# Side chains at a nanobody interface

The surface this nanobody covered in the models was largely hydrophobic: helices rich in leucine, methionine and aromatic residues, bordered by strands and short loops. It belonged to a polyhydroxyalkanoic acid system family protein from Gammaproteobacteria.

Target sequence: MSRIYIQRDHDLDAKTLQQRAENLASQLRSEFGGDYRWEGNTVHYHYSGGIDARLTLQKDDILVDVKLGVLMLMAKKPLERKIHKYLDKHLA

Starting nanobody: QVQLVESGGGMVQPGGSLRLSCAASGFTFRNATLSWVRRAPGKGPEWVSTILPFMGVTSYADSVKGRFTISRDNAKNTLYLQMNSLKPEDTALYYCTAIESIGGDPGGEFYTYWGQGTQVTVSS

Structure prediction before any mutation:
Amino acid sequence: MSRIYIQRDHDLDAKTLQQRAENLASQLRSEFGGDYRWEGNTVHYHYSGGIDARLTLQKDDILVDVKLGVLMLMAKKPLERKIHKYLDKHLA
Amino acid sequence: QVQLVESGGGMVQPGGSLRLSCAASGFTFRNATLSWVRRAPGKGPEWVSTILPFMGVTSYADSVKGRFTISRDNAKNTLYLQMNSLKPEDTALYYCTAIESIGGDPGGEFYTYWGQGTQVTVSS
């Protein structure tokens, strides 16, 4: 199973971080479909085209774990770069 | 019935531009990974570019980077390839292809669809 793992430091308070993570997940659902849910400090996002992602909010960093289906592997490297750009925009 | 119909090919001088279109029907276009593949005379297929259905991600063969731009219009079910600074070695039959995932899970089934191609000829 191919995966993308990202760890990023942050200096946001918990409420701000949670709201920005909510905004990111909501935007993904709006633009690309799929659905998301919160489980504690983790947002789970699922897109039927081959994305199964977890965004875990921690005090000093965030952890991103994305499982990729075969269609996403066709452009894994550019996809990973794009994910970093989305994180920069929403969670920096 | 699935259809992919390419258009926009033709003859052009070196340095010129063409825009290819691929009109799609019969599958969920918005969820498909879309690609352009070309076949030059006497050669096998060569991947040109891919656009994912997610996050607007694109990828290009080194031979076309900076000159070609892939894009999609989900409202019109149409894939595009803008080709600038064309060279004689870009001469080929250009195919639109789509891969649709069934079920959506990693390792799941997928179907591949191909168009019949549009000819691009770049010569003096």

Each swap was judged by how a predictive model rated the interface, so structures and outcomes were computed, not measured. Every design was built on and compared with the best so far, called the parent. Numbering runs sequentially along each chain, without an antibody scheme.

At the start, CDR2 supplied most of the contact through L52, P53, F54, M55 and V57. From CDR3, I99, S101 and F110 rested against the target's helical V70, L71 and M74.

## CDR2 and neighbouring CDR1

M55F underperformed the parent in silico. The binder's methionine had nestled among target F32, K82, I83 and Y86, all on helices, but the phenylalanine variant could not be placed reliably. A rigid ring may not fit where a flexible chain can bend.

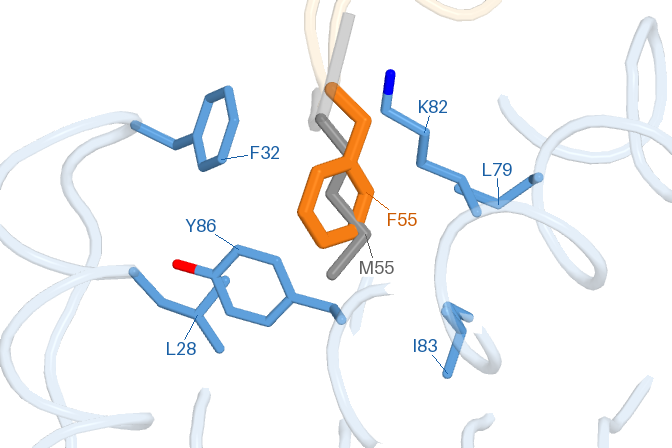
M55F, with the old side chain in gray, the new in orange, and target residues including F32, K82, I83 and Y86 in blue. These views use one predicted model apiece and draw its polar contacts as dashes; the text counts only contacts that most of the models share.

Next door, F54Y also underperformed. Binder F54 had bridged the target's strands (Y45, Y47, I51) and helices (F32, M72, L79). Adding a hydroxyl left the complex uncertain, perhaps because that group was hard to accommodate in such greasy surroundings.

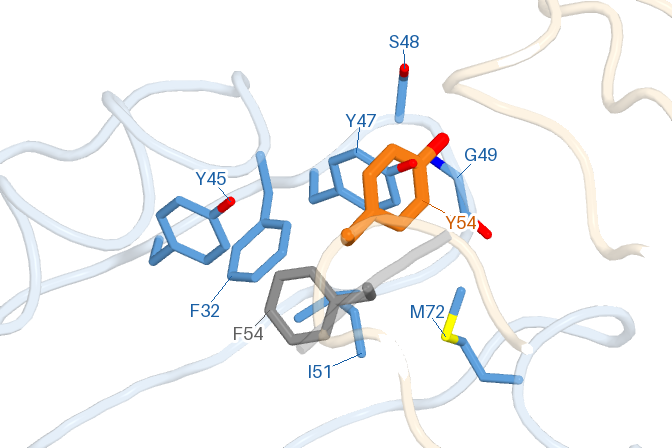
F54Y overlaid on the parent's pose, near target F32, Y45, Y47 and M72.

N31R/T112Y came out level with the parent and was not kept. In CDR1, N31 had only grazed target Y47 and L71, whereas arginine hydrogen-bonded to target S48. Position 112 in CDR3 made no lasting contact either way. Binder F110 also reached target L71, yet the additions brought no net benefit.

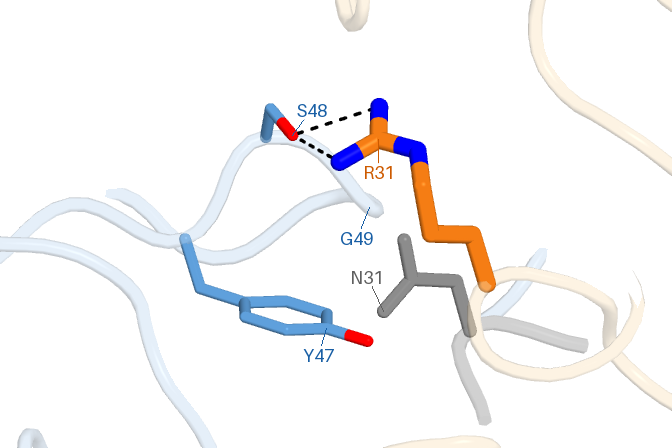
N31R beside target Y47, S48 and G49.

With M55Y, the design underperformed in silico. Methionine's fit against the target's helices gave way to an unreliable pose, as with phenylalanine, suggesting that aromatic bulk did not suit this spot.

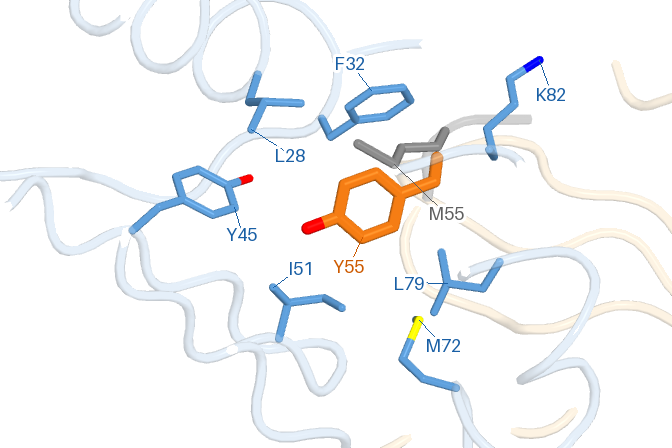
M55Y superimposed on the parent's pose, with target L28, F32, L79 and K82.

F54L underperformed too, yielding no convincing complex. Leucine kept the hydrophobic character but lacked the flat ring that had met target F32, Y45 and Y47, so shape probably mattered.

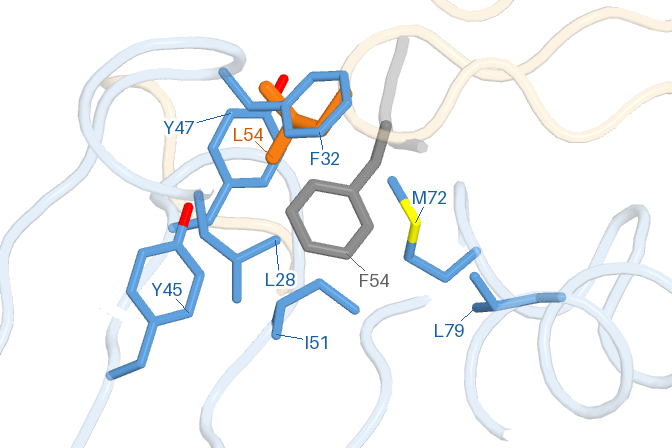
F54L laid onto the parent's pose, among target F32, Y45, Y47 and I51.

The parent likewise outperformed F54M. Methionine can adapt to many cavities, but here its placement was uncertain. A thin chain may have been a poor substitute for a broad ring between the target's strands and helices.

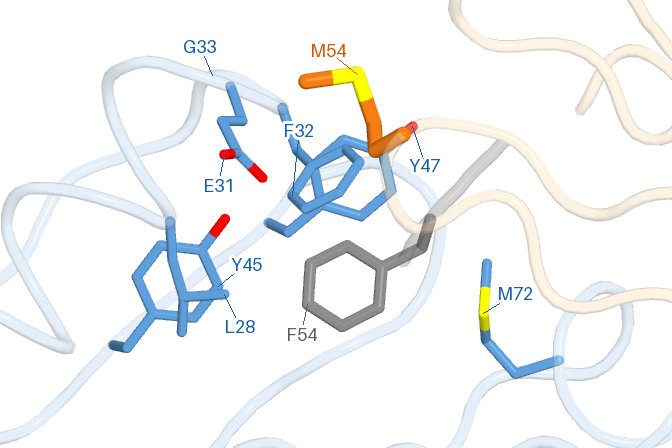
F54M overlaid on the parent's pose, near target F32, Y45, Y47 and M72.

F54P underperformed in silico, again without a dependable pose. Proline is short and restricts the backbone, so it could have both vacated the target's aromatic cluster and distorted CDR2, where it followed another proline.

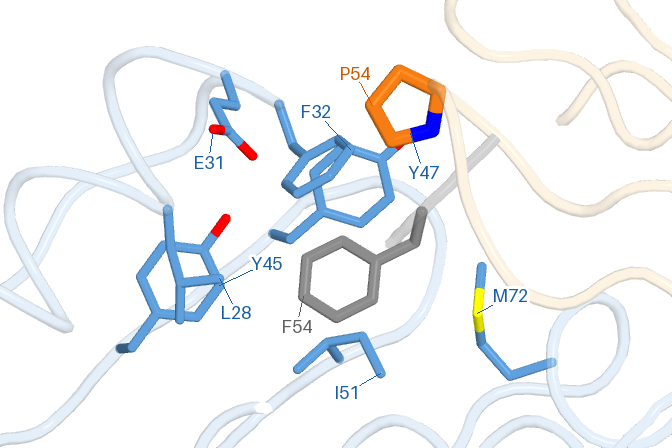
F54P superimposed on the parent's pose, with target F32, Y45, Y47 and I51.

Back in CDR1, N31T roughly matched the parent and was set aside. Threonine, small and polar like asparagine, still only skimmed target Y47 and L71. A hydrogen bond appeared between the backbone of binder P53 and target Y47, with no evident payoff.

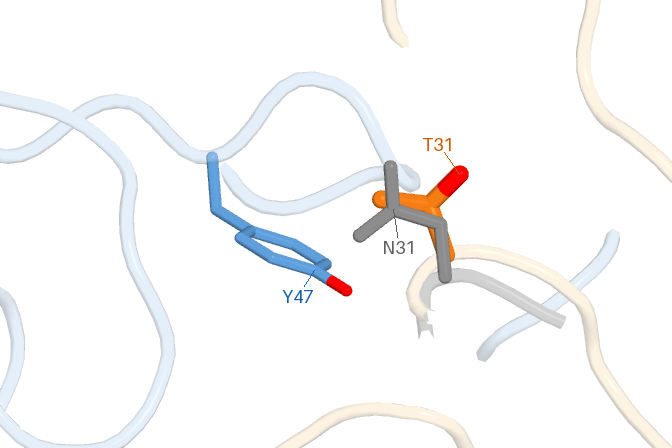
N31T next to target Y47.

The pair F54L/G56Y underperformed. Binder G56 had lightly brushed target F32, but adding a ring there did not make up for removing the one at 54, and the pose was unresolved. Since F54L had already underperformed alone, the tyrosine's own effect remained unclear.

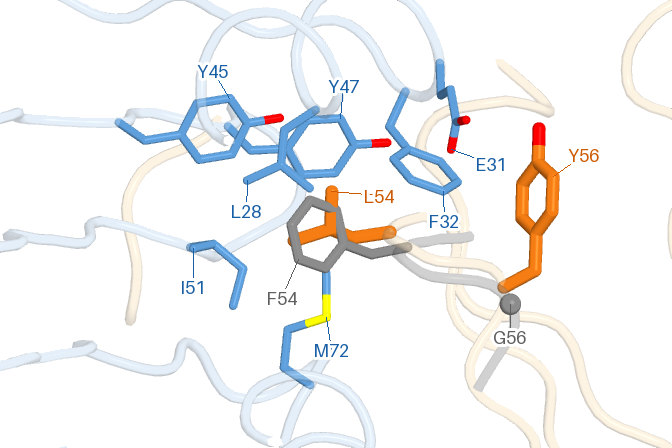
F54L/G56Y near target E31, F32, Y45 and Y47.

V57L underperformed in silico as well. Valine had sat against P78, L79 and K82 on a target helix, while leucine gave no trustworthy arrangement. The space may have favored a compact side chain that branches close to the backbone.

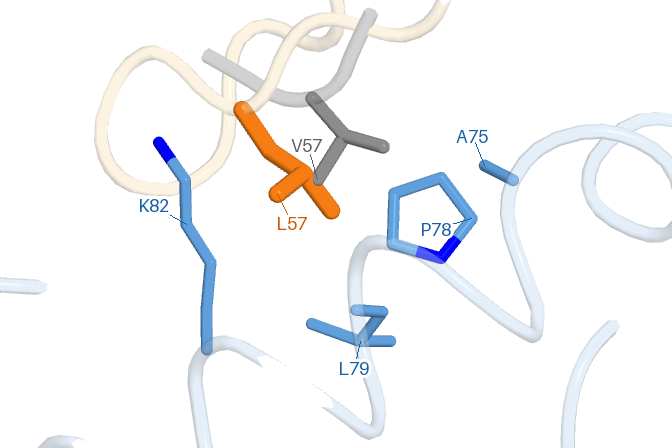
V57L alongside target A75, P78, L79 and K82.

## CDR3 and the target's strands

D105F outperformed the parent by a wide margin in silico and became the new parent. Aspartate had made only glancing contact with target S48. Phenylalanine settled against target M1, S48, G50, I51, D52, K67, L68 and G69, and its backbone hydrogen-bonded to that of S48. The glycines plausibly left room for a ring to lie flat, and removing a negative charge near target D52 may also have helped.

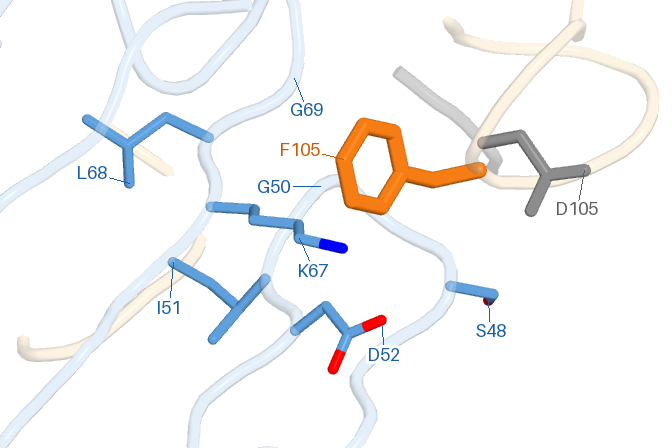
D105F with target S48, G50, I51, D52, K67, L68 and G69.

On that background, M55V/I99V underperformed badly. Binder M55 had reached in toward target F32 and Y86, while I99 had covered target L71 and M74. With both shortened, the nanobody had no reliable placement. Lost hydrophobic contact was a likely cause, though neither swap could be singled out.

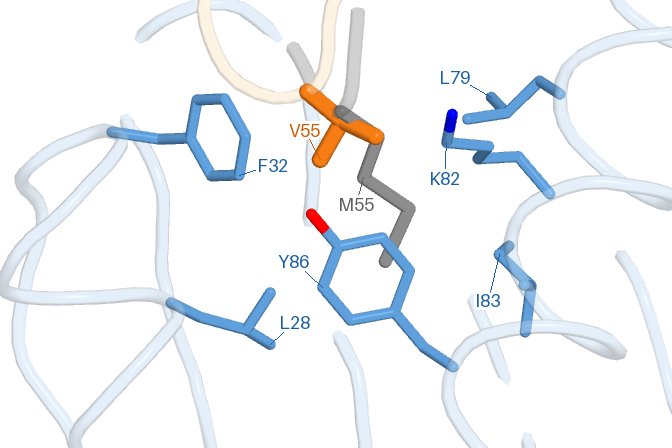
M55V overlaid on the parent's pose, near target F32, K82, I83 and Y86.

S59F/F105N also heavily underperformed. Binder S59 had been at the fringe, near target A75 and P78, whereas F105 had lain across the strands and loops. The variant's pose was uncertain. Trading that ring for a small polar group seemed the likelier problem, but new bulk at 59 could have contributed.

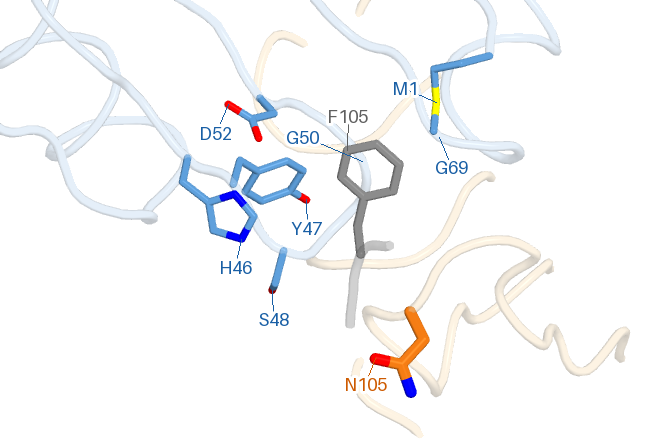
F105N laid onto the parent's pose, with target M1, S48, G50, D52 and G69.

F105W performed on a par with the parent, so phenylalanine stayed. Tryptophan covered much the same patch, kept the backbone bond to target S48, and met target H46 through both packing and a backbone hydrogen bond. The site apparently accepted either ring.

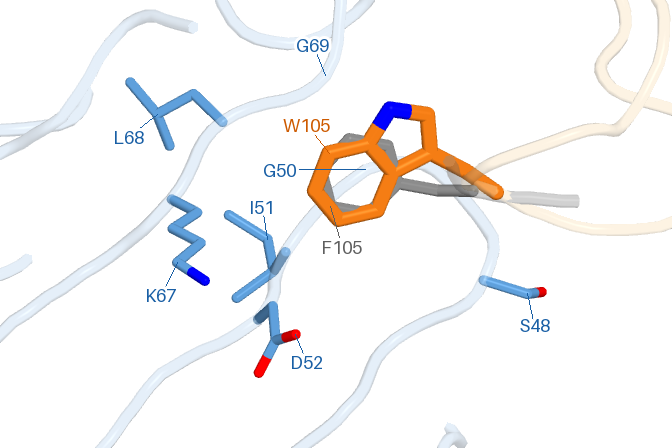
F105W beside target S48, G50, D52, K67 and G69.

## CDR1 and CDR3 around the rim

N31M strongly outperformed the parent in silico and was carried forward. Where asparagine had scarcely met target Y47, methionine lay against it, a pairing that suits sulfur and aromatic rings. Binder P53 gained a backbone hydrogen bond to Y47, while binder T50 lost contact with target M74. N31T had produced that same bond without benefit in an earlier parent, so methionine's packing was the more plausible explanation.

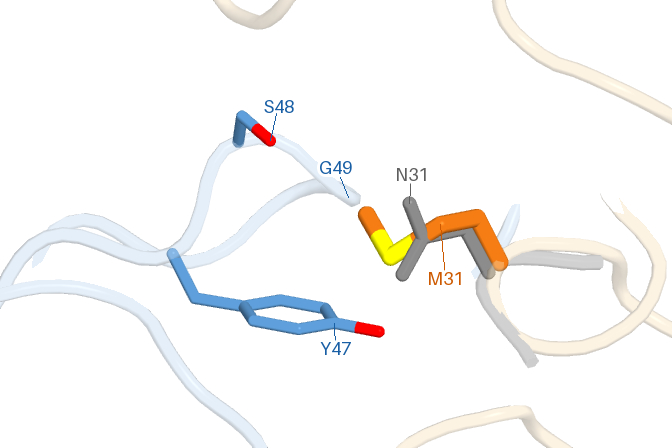
N31M near target Y47, S48 and G49.

One position along, A32V underperformed. The binder's alanine had faintly touched target L71, and valine, although larger, held no consistent contact. So small a change in contacts did not explain the result.

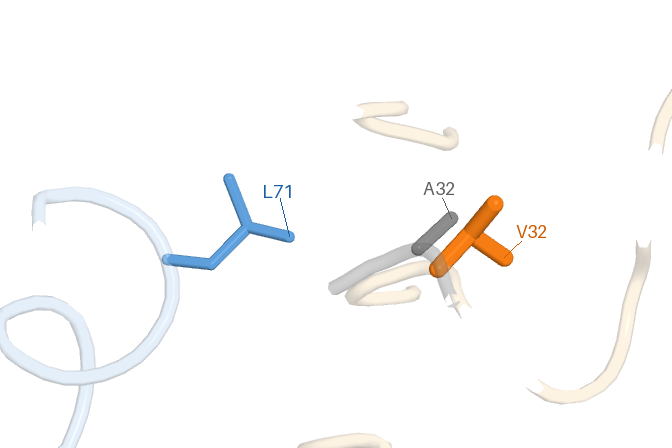
A32V and target L71.

F110E/T112R outperformed the parent in silico and replaced it. Binder F110 had leaned on target V70 and L71; glutamate kept only V70. Arginine at 112 just reached target M74, where threonine had made no stable contact. These changes offered no clear reason for the gain, and neither swap was tested alone.

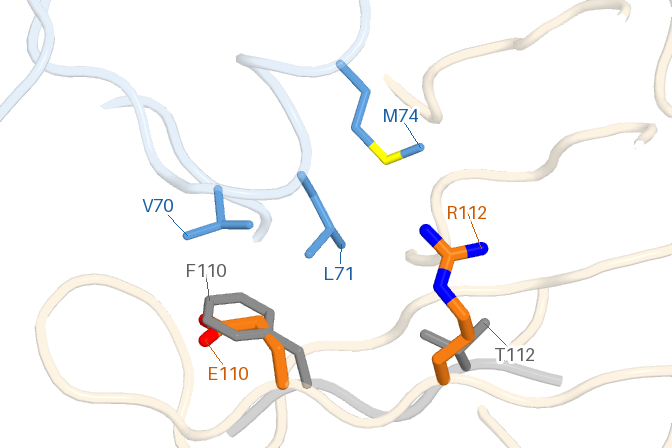
F110E/T112R by target V70, L71 and M74.

M31Y sharply underperformed this parent. Methionine's contact with target Y47 gave way to a complex that could not be modelled with confidence. Tyrosine may have been too broad and stiff for a position that had tolerated small or flexible residues.

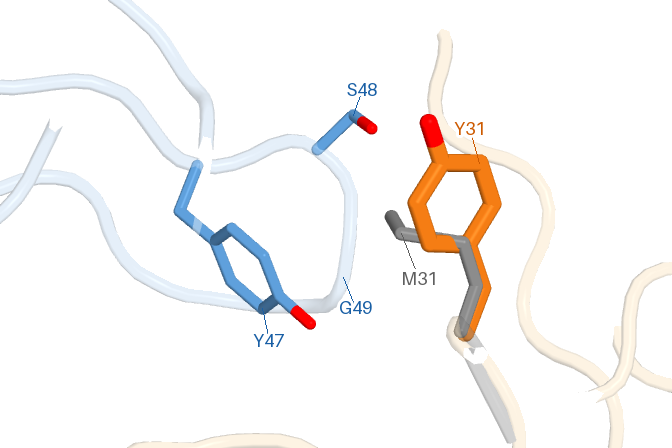
M31Y superimposed on the parent's pose, near target Y47, S48 and G49.

For F105L, the underperformance in silico was also large. Of the patch that phenylalanine had covered, leucine retained only target G50, and the backbone hydrogen bonds to target H46 and S48 disappeared. Binder P106 picked up target M1 without compensating. Hydrophobicity alone seemed insufficient without a flat ring.

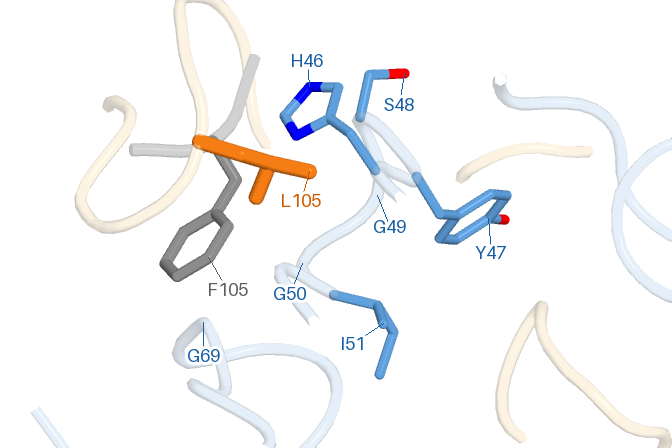
F105L among target H46, S48, G50, I51 and G69.

## The whole interface

The best design overall was N31M/D105F/F110E/T112R, which far outperformed the start in silico and had a confidently predicted interface.

Final sequence: QVQLVESGGGMVQPGGSLRLSCAASGFTFRMATLSWVRRAPGKGPEWVSTILPFMGVTSYADSVKGRFTISRDNAKNTLYLQMNSLKPEDTALYYCTAIESIGGFPGGEEYRYWGQGTQVTVSS

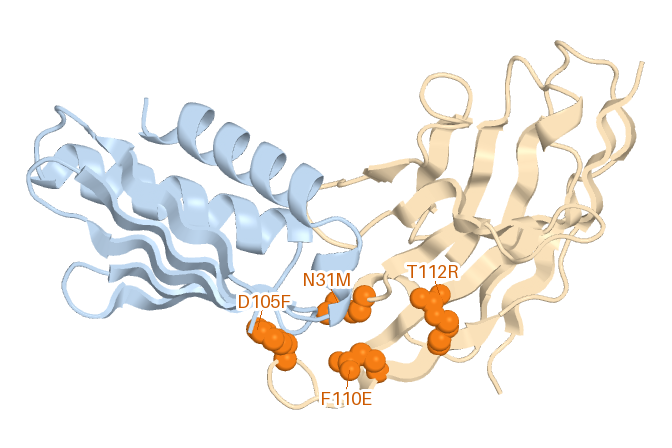
The final complex, with the target in pale blue, the binder in pale orange, and side chains changed from the start as orange spheres.

The predictions favored a binder with two aromatic anchors. One was phenylalanine at 54, between the target's helices and its Y45 and Y47. The other was phenylalanine or tryptophan at 105, over target G50 and G69, with a backbone bond to S48. Around them, the preferred binder residues were flexible methionines at 55 (against the helices) and 31 (against target Y47), compact valine at 57 and small alanine at 32.

Binder T33, L52, P53, I99 and S101 covered the target around L71, M72 and M74, although none was varied alone. Glutamate at 110 and arginine at 112 were favored as a pair.

The swaps to avoid, by these predictions, were aromatic rings at 55, tyrosine at 31, added bulk at 32 or 57, nonaromatic residues at 105, and every replacement tried at 54. Even on this greasy surface, the shape of a side chain appeared to matter as much as its hydrophobicity.